# Fitting a helical minibinder to DinB

How can a small protein grip a surface that is acidic in one place, basic in another and greasy in between? That is the problem posed by this site on the damage-inducible protein DinB, from the Terrabacteria group. Every structure and outcome here is a prediction, with no binding measurements behind it.

The target sequence: MSTPPMLRQMRHDVWATEKLIDHCRKLTNEQLALTVPGTYGSIRATLVHIVAADERYLRRFMQMPEPVMDEDTNGEATLDEIAKHLQHVNDGVEKLFSGTNLDPDRVIRDARRRNPADPPMLITSWVLLNQFAHHGSDHRAQIGTILGAHGVETADIDVWAYGSELDAVKEETKSRVPA

The starting binder, 68 residues long: SMERKIRKIERVIEKFEEQAGFLFADLIRNLKESSGGEEAKEIYEQFLQDLEMEYLYALAYIKFILDL

In silico complex, binder last:
Amino acid sequence: MSTPPMLRQMRHDVWATEKLIDHCRKLTNEQLALTVPGTYGSIRATLVHIVAADERYLRRFMQMPEPVMDEDTNGEATLDEIAKHLQHVNDGVEKLFSGTNLDPDRVIRDARRRNPADPPMLITSWVLLNQFAHHGSDHRAQIGTILGAHGVETADIDVWAYGSELDAVKEETKSRVPA
Amino acid sequence: SMERKIRKIERVIEKFEEQAGFLFADLIRNLKESSGGEEAKEIYEQFLQDLEMEYLYALAYIKFILDL
Repeated sequence: MSTPPMLRQMRHDVWATEKLIDHCRKLTNEQLALTVPGTYGSIRATLVHIVAADERYLRRFMQMPEPVMDEDTNGEATLDEIAKHLQHVNDGVEKLFSGTNLDPDRVIRDARRRNPADPPMLITSWVLLNQFAHHGSDHRAQIGTILGAHGVETADIDVWAYGSELDAVKEETKSRVPA
Repeated sequence: SMERKIRKIERVIEKFEEQAGFLFADLIRNLKESSGGEEAKEIYEQFLQDLEMEYLYALAYIKFILDL
């Protein structure tokens, strides 16, 4: 049975963010506060933003009462707290694709907002699905830029690395000798 | 720590109160613009659904913070 292409993209997002969090465990608090102009913010704030956004996309798509990581206090977030919320994201991704009613054209209403003058939003589901993968990749690339700009080692977290870990990218081997 | 968890719960409650406030303001505004009758009923029912979801979000997050 084939895995849906969108599920593979969302699984990579979770995997890549997890690998990046684990890589960041070697960094000091000063290094986690590093940034460069043109990026979202610090490494720490960007990790929180990736995970919080993933939780918001899943909550909207599933219309379920699920927690979303608080970005207003992102400077106080520990990597363990970010990882806990990422585990919650992973559970949501797998739950999303275990159902029978994945309709990318379904319109979702979201009444949450930051400002009282903003009306409720109507969002077509395919926007949320595509934003999940693209948003994560954009911000992980920004973290890679911050690390590189400060001479800090980066993590290998692209789709090619993911495929290699899953044995979906490999050298042809001698083991193809028939039984 | 429990002290850190309590501070997070306090922020969840603050966010619930803020969103609930926006929903009550919506209710008043939408009723002022309505023709009454069935339209007012629909406005009230949508408000209830939105408020209930906010309440459930707060409870779910408190549970998550407490590892329950």

Each design edits the best binder so far, called the template, and is compared with it. Edited residues belong to the binder, and the partners they touch belong to the target.

## The two helices and their partners

The first design changes tyrosine 61 to aspartate. In helix 2, Tyr61 rests against the target's Pro67, Val68 and His85 and hydrogen-bonds to the Val68 backbone. Does the edit impair predicted binding? No, it improves it, and this design becomes the template. Asp61 keeps the hydrogen bond and adds a salt bridge to Arg59, which probably outweighs the lost ring packing.

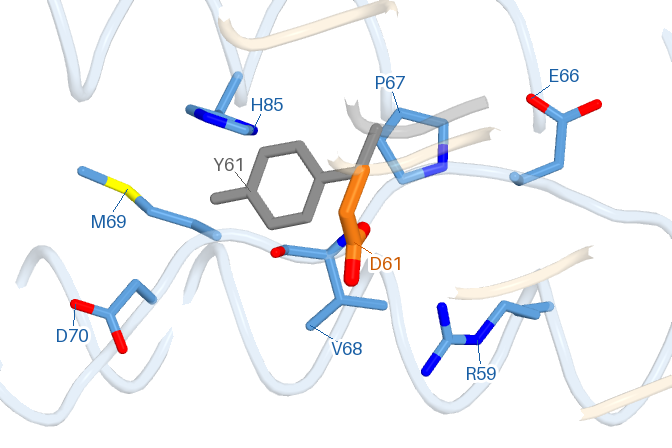
Tyrosine 61 to aspartate near target Arg59, Pro67, Val68 and His85, with the old side chain gray, the new one orange and target residues blue. These views use one predicted model apiece and draw its polar contacts as dashes; a bond that most other predictions lack is treated as absent in the text.

In helix 1, lysine 8 to leucine comes with phenylalanine 22 to isoleucine. Lys8 pairs with Glu81, while Phe22 lies along the target loop from Arg113 to Pro116. Where does this design land relative to the template? Above it in predicted binding, so both edits are kept. Leu8 leans on Asp70, Ile22 touches Arg113 and Pro116, and the binder's Leu68 settles against Glu81 and Lys84. Compact nonpolar side chains may seat the binder better, though neither edit can be credited alone.

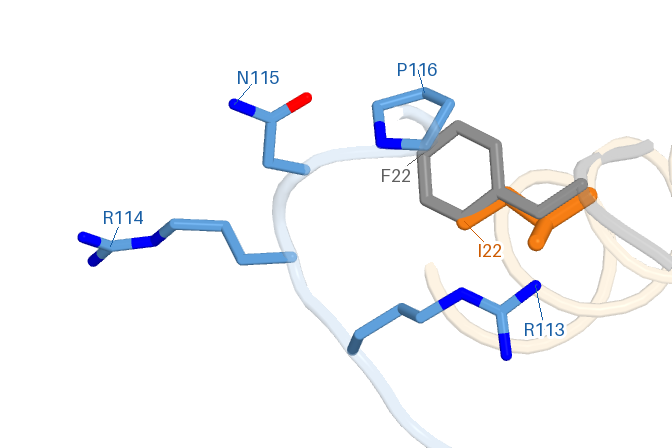
Phenylalanine 22 to isoleucine beside the target's Arg113 to Pro116.

Now take isoleucine 22 to valine and leucine 68 to isoleucine, altering the contacts just described. Is the prediction a stronger binder, a weaker one or no change? Essentially no change, and the template stays. Val22 touches only Pro116 and Ile68 has no steady partner, but the binder's Asp67 regains a salt bridge to Lys84, perhaps compensating.

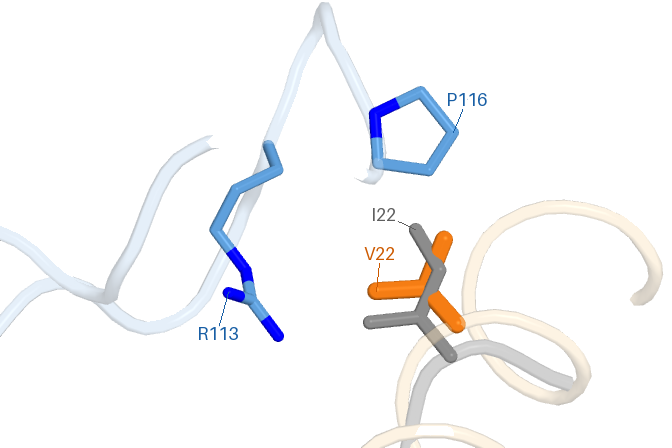
Isoleucine 22 to valine near target Arg113 and Pro116.

Another design combines leucine 8 to phenylalanine, isoleucine 22 to arginine and leucine 56 to lysine. The old residues touch Asp70, the Arg113 loop and Pro65, respectively. What is the net effect on predicted binding? A large loss. Phe8 only grazes the target, Lys56 still meets Pro65, and Arg22 hydrogen-bonds to the loop's backbone. Extra positive charge near the target's arginines may hurt, as may the binder's Arg4 losing its salt bridge to Glu76.

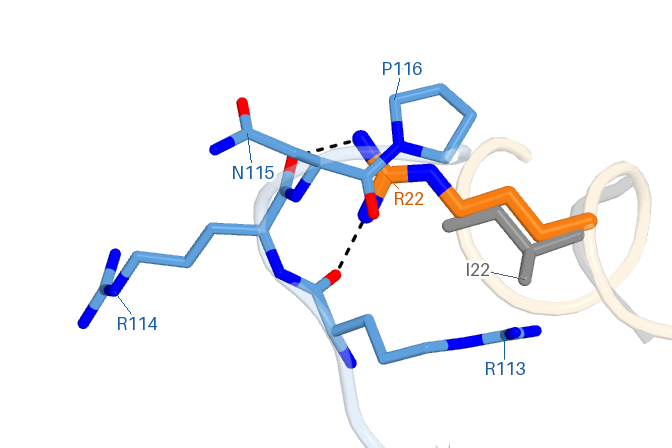
Isoleucine 22 to arginine beside the target's Arg113 to Pro116.

## The middle of helix 2 and its neighbours

Consider arginine 7 to glutamine, glutamate 54 to leucine and tyrosine 57 to tryptophan. Arg7 pairs with Glu76, Glu54 pairs with Arg112, and Tyr57 sits against Arg59 and Pro65. Does predicted binding drop? Yes, steeply, and the binder docks differently. Gln7 has no steady contact, Leu54 meets Met64 and Pro65, and Trp57 reaches Leu58, Met62 and Gly92. The two lost salt bridges may have helped set the original orientation.

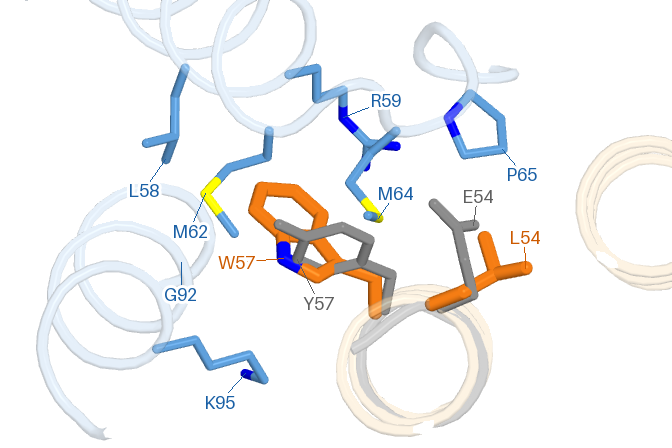
Tyrosine 57 to tryptophan and glutamate 54 to leucine, with the designs overlaid, near target Leu58, Arg59, Met62, Met64 and Pro65.

Tyrosine 57 to tryptophan returns, now with phenylalanine 64 to isoleucine. Phe64 nestles among Pro67, Lys84, His85 and His88. Does this pair impair modelled binding? Yes, severely. Trp57 keeps the tyrosine's partners and adds Arg112 and a hydrogen bond to the Met64 backbone, but Ile64 no longer packs against Lys84 or His88. Isoleucine may underfill this spot, although tryptophan could share the blame.

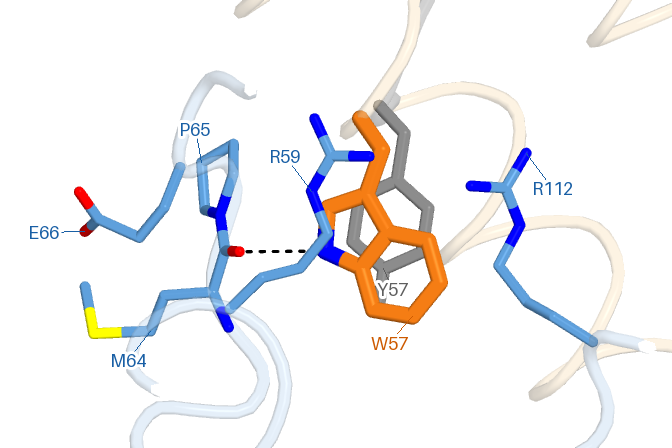
Tyrosine 57 to tryptophan near target Arg59, Met64, Pro65 and Arg112.

Suppose phenylalanine 64 to isoleucine instead accompanies isoleucine 22 to serine and aspartate 61 to alanine. These positions hold the histidine patch, the Arg113 loop and Arg59, respectively. Where does predicted binding land? Far below the template's, with no reliable placement on the target. There are no new contacts to read, but shrinking three side chains plausibly removes too much support.

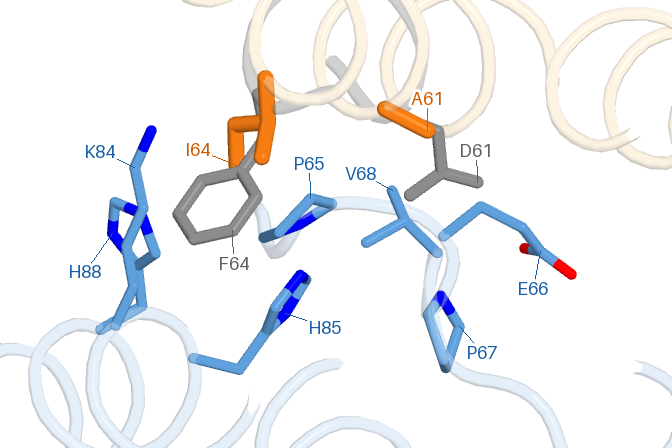
Phenylalanine 64 to isoleucine and aspartate 61 to alanine near target Pro67, Val68, Lys84, His85 and His88.

## Helix 1, the acidic patch and the arginine loop

Next come arginine 11 to glutamate and methionine 53 to phenylalanine. Arg11 bridges Asp70 and Asp72, and Met53 touches the target's Met64. Is the expected result stronger, weaker or unchanged binding? Much weaker. Glu11 puts a negative charge beside Asp70, and Phe53 merely brushes Arg59. Replacing attraction with repulsion is the likeliest cause, though it is not tested alone.

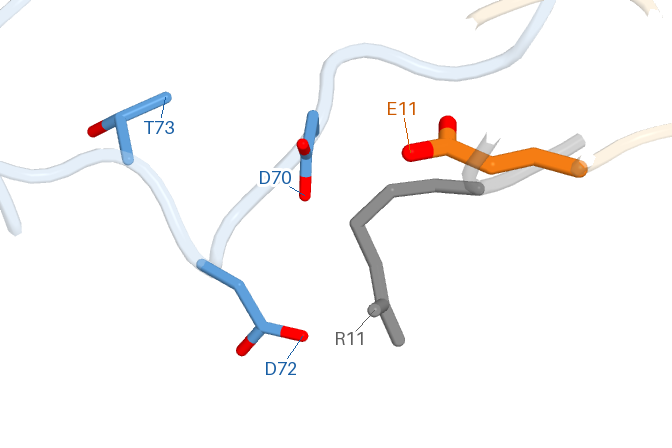
Arginine 11 to glutamate near target Asp70, Asp72 and Thr73.

Then there is arginine 4 to methionine with aspartate 26 to tyrosine. Arg4 engages Thr73, Glu76 and Glu81, while Asp26 pairs with Arg113. What is the net computed effect? A large loss in binding. Met4 only rests on Glu76, and Tyr26 reaches Asp118, Pro119 and Pro120. That new contact apparently cannot repay the salt bridges lost at both ends of the helix.

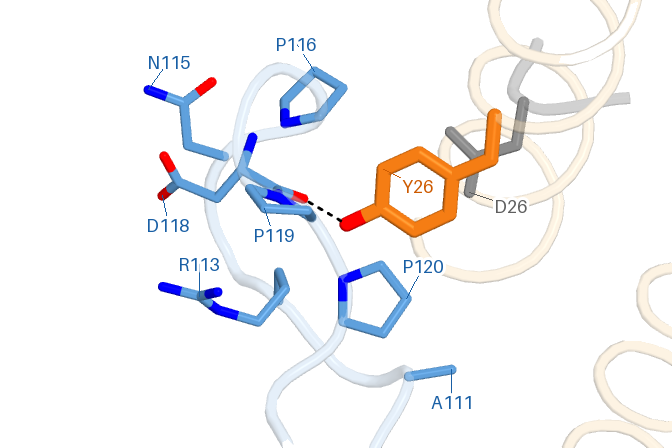
Aspartate 26 to tyrosine near target Arg113, Asp118, Pro119 and Pro120.

Take leucine 8 to glutamine, isoleucine 22 to arginine and glutamate 54 to glutamine, at the contacts with Asp70, the Arg113 loop and Arg112. Does predicted binding drop? Yes, it does. Gln8 and Arg22 keep the old packing and add hydrogen bonds, but Gln54 scarcely reaches Arg112. Losing an acid and adding a base probably suits this arginine-rich loop poorly.

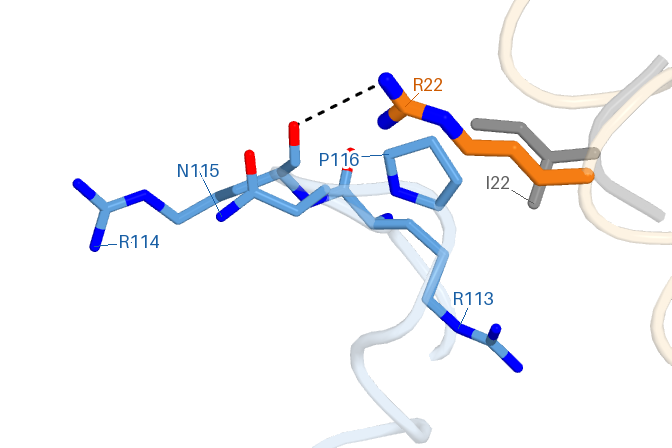
Isoleucine 22 to arginine alongside target Arg113, Arg114 and Pro116.

Glutamine 19 to methionine is paired with aspartate 50 to proline. Gln19 lies against Arg112 and hydrogen-bonds to the Arg113 backbone; Asp50 pairs with Arg109 and touches Ala111. Do these edits impair predicted binding? Yes, greatly, and no dependable complex emerges. Proline is the natural suspect, since it removes a charge and tends to disrupt helices.

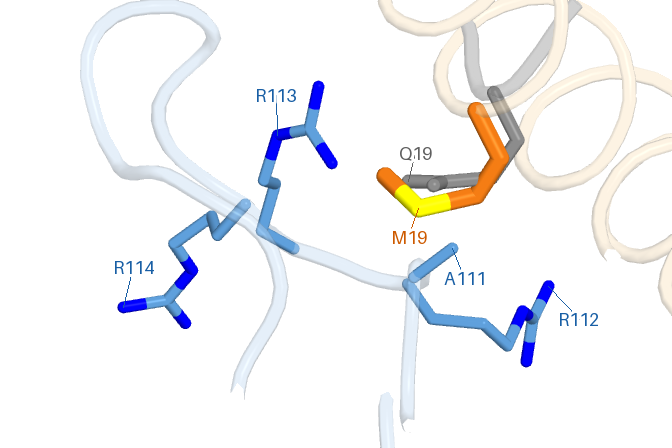
Glutamine 19 to methionine, overlaid on the template's pose, near target Arg112 and Arg113.

Where does glutamine 19 to glutamate land, as a lone edit at that contact with Arg112 and Arg113? About level with the template in predicted binding, so it is not adopted. Glu19 stays against Arg112 without forming a salt bridge and loses the backbone hydrogen bond. That bond therefore seems dispensable, at least with glutamate here.

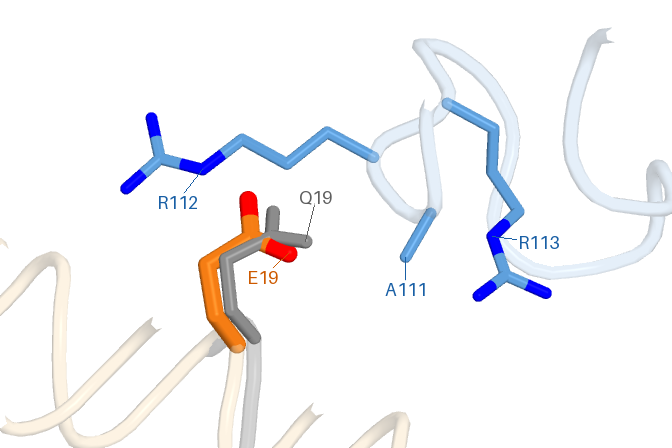
Glutamine 19 to glutamate near target Ala111, Arg112 and Arg113.

Leucine 8 to arginine and isoleucine 22 to glutamate place charges where nonpolar residues touch Asp70, Arg113 and Pro116. Stronger, weaker or unchanged? The predicted binding is far weaker. Arg8 pairs with Glu81, but Glu22 hardly meets the loop, and the binder's Arg4 loses its salt bridge to Glu76. Opposite charge alone seems a poor substitute for fit.

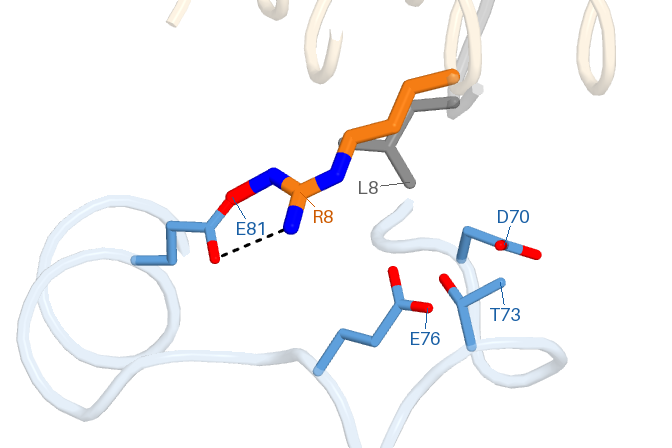
Leucine 8 to arginine near target Asp70, Thr73, Glu76 and Glu81.

## The histidine patch and the surroundings of Arg59

This design makes aspartate 50 to glutamate, phenylalanine 64 to threonine and leucine 68 to methionine. Asp50 holds Arg109, Phe64 covers His85 and His88, and Leu68 touches Glu81 and Lys84. What is the net effect on modelled binding? A large loss, with no trustworthy docking arrangement. Swapping the ring for small, polar threonine is the most drastic edit and a plausible cause.

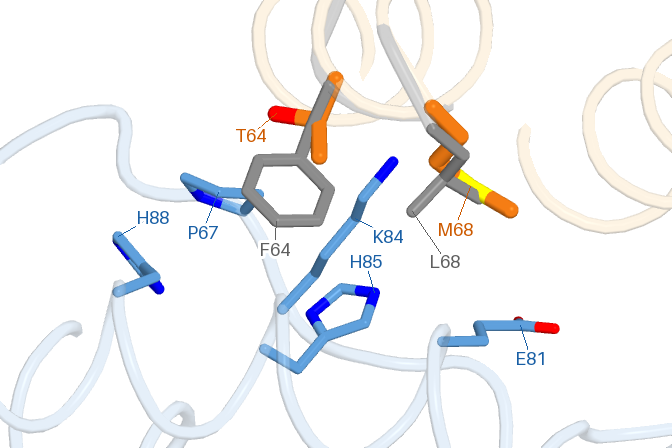
Phenylalanine 64 to threonine and leucine 68 to methionine, overlaid on the template's pose, near target Glu81, Lys84, His85 and His88.

Arginine 11 to lysine joins tyrosine 57 to asparagine. Arg11 holds Asp70 and Asp72, and Tyr57 covers Arg59 and Pro65. Does predicted binding drop? Yes, it falls. Lys11 finds no steady partner and Asn57 touches only Arg59, so either the lost salt bridges or the lost ring could be responsible.

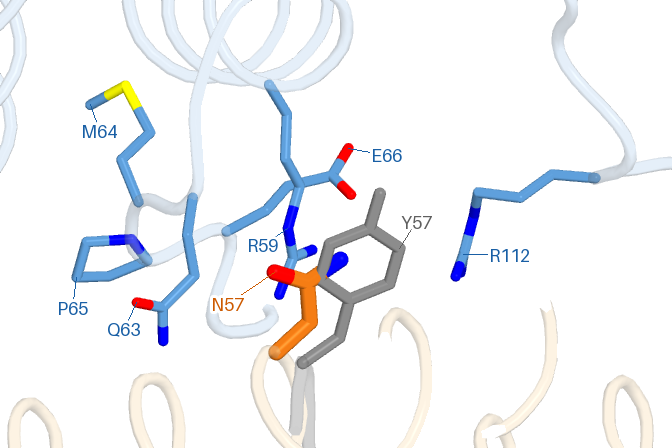
Tyrosine 57 to asparagine near target Arg59, Met64 and Pro65.

Arginine 11 to lysine also appears with glutamate 39 to aspartate and aspartate 61 to glutamate. Arg11 bridges the same aspartates, Glu39 has no steady target contact, and Asp61 binds Arg59 and the Val68 backbone. Does this combination impair predicted binding? No, it improves it, and all three edits enter the template. Lys11 now pairs with Asp72 and lies against Asp70 and Thr73, while Asp39 remains out of contact. Glu61 keeps Arg59 and trades the backbone bond for packing on Pro67. Its longer reach may help, and lysine's behaviour at 11 seems to depend on the accompanying edits.

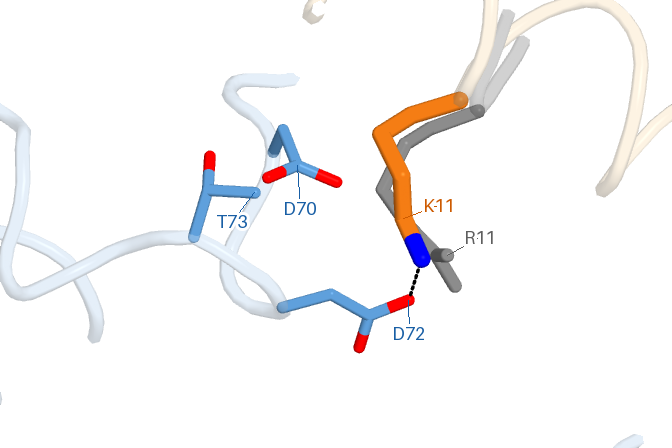
Arginine 11 to lysine near target Asp70, Asp72 and Thr73.

## The whole interface

That last design is the best overall, with a confidently modelled interface and far better predicted binding than the start. It carries Leu8, Lys11, Ile22, Asp39 and Glu61.

Its sequence: SMERKIRLIEKVIEKFEEQAGILFADLIRNLKESSGGEDAKEIYEQFLQDLEMEYLYALAEIKFILDL

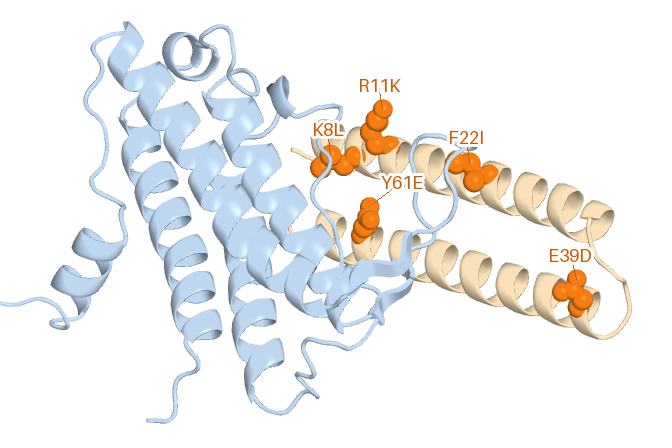
The final complex, with the target pale blue, the binder pale orange and side chains that differ from the start as orange spheres.

The predictions favor a binder whose charges complement the site. Basic residues at binder positions 4, 7, 11 and 15 face the target's Asp70, Asp72, Glu76 and Glu81. Acids at binder positions 26, 50, 54 and 61 meet the target's Arg113, Arg109, Arg112 and Arg59, respectively. The acid at 61 has the clearest support, because it improves the prediction as a lone edit.

Between the charges, the predictions favor shape. The binder's Tyr57 covers the target's Pro65, and its Phe64 fills the patch around His85 and His88. Leucine suits binder position 8, isoleucine or valine suits 22, and either glutamine or glutamate serves at 19.

The things to avoid are less certain, since they come from combined edits: an acid at 11, a charge at 22, proline within helix 2, replacing the rings at 57 or 64, and giving up the salt bridges at 4, 7, 26 or 54.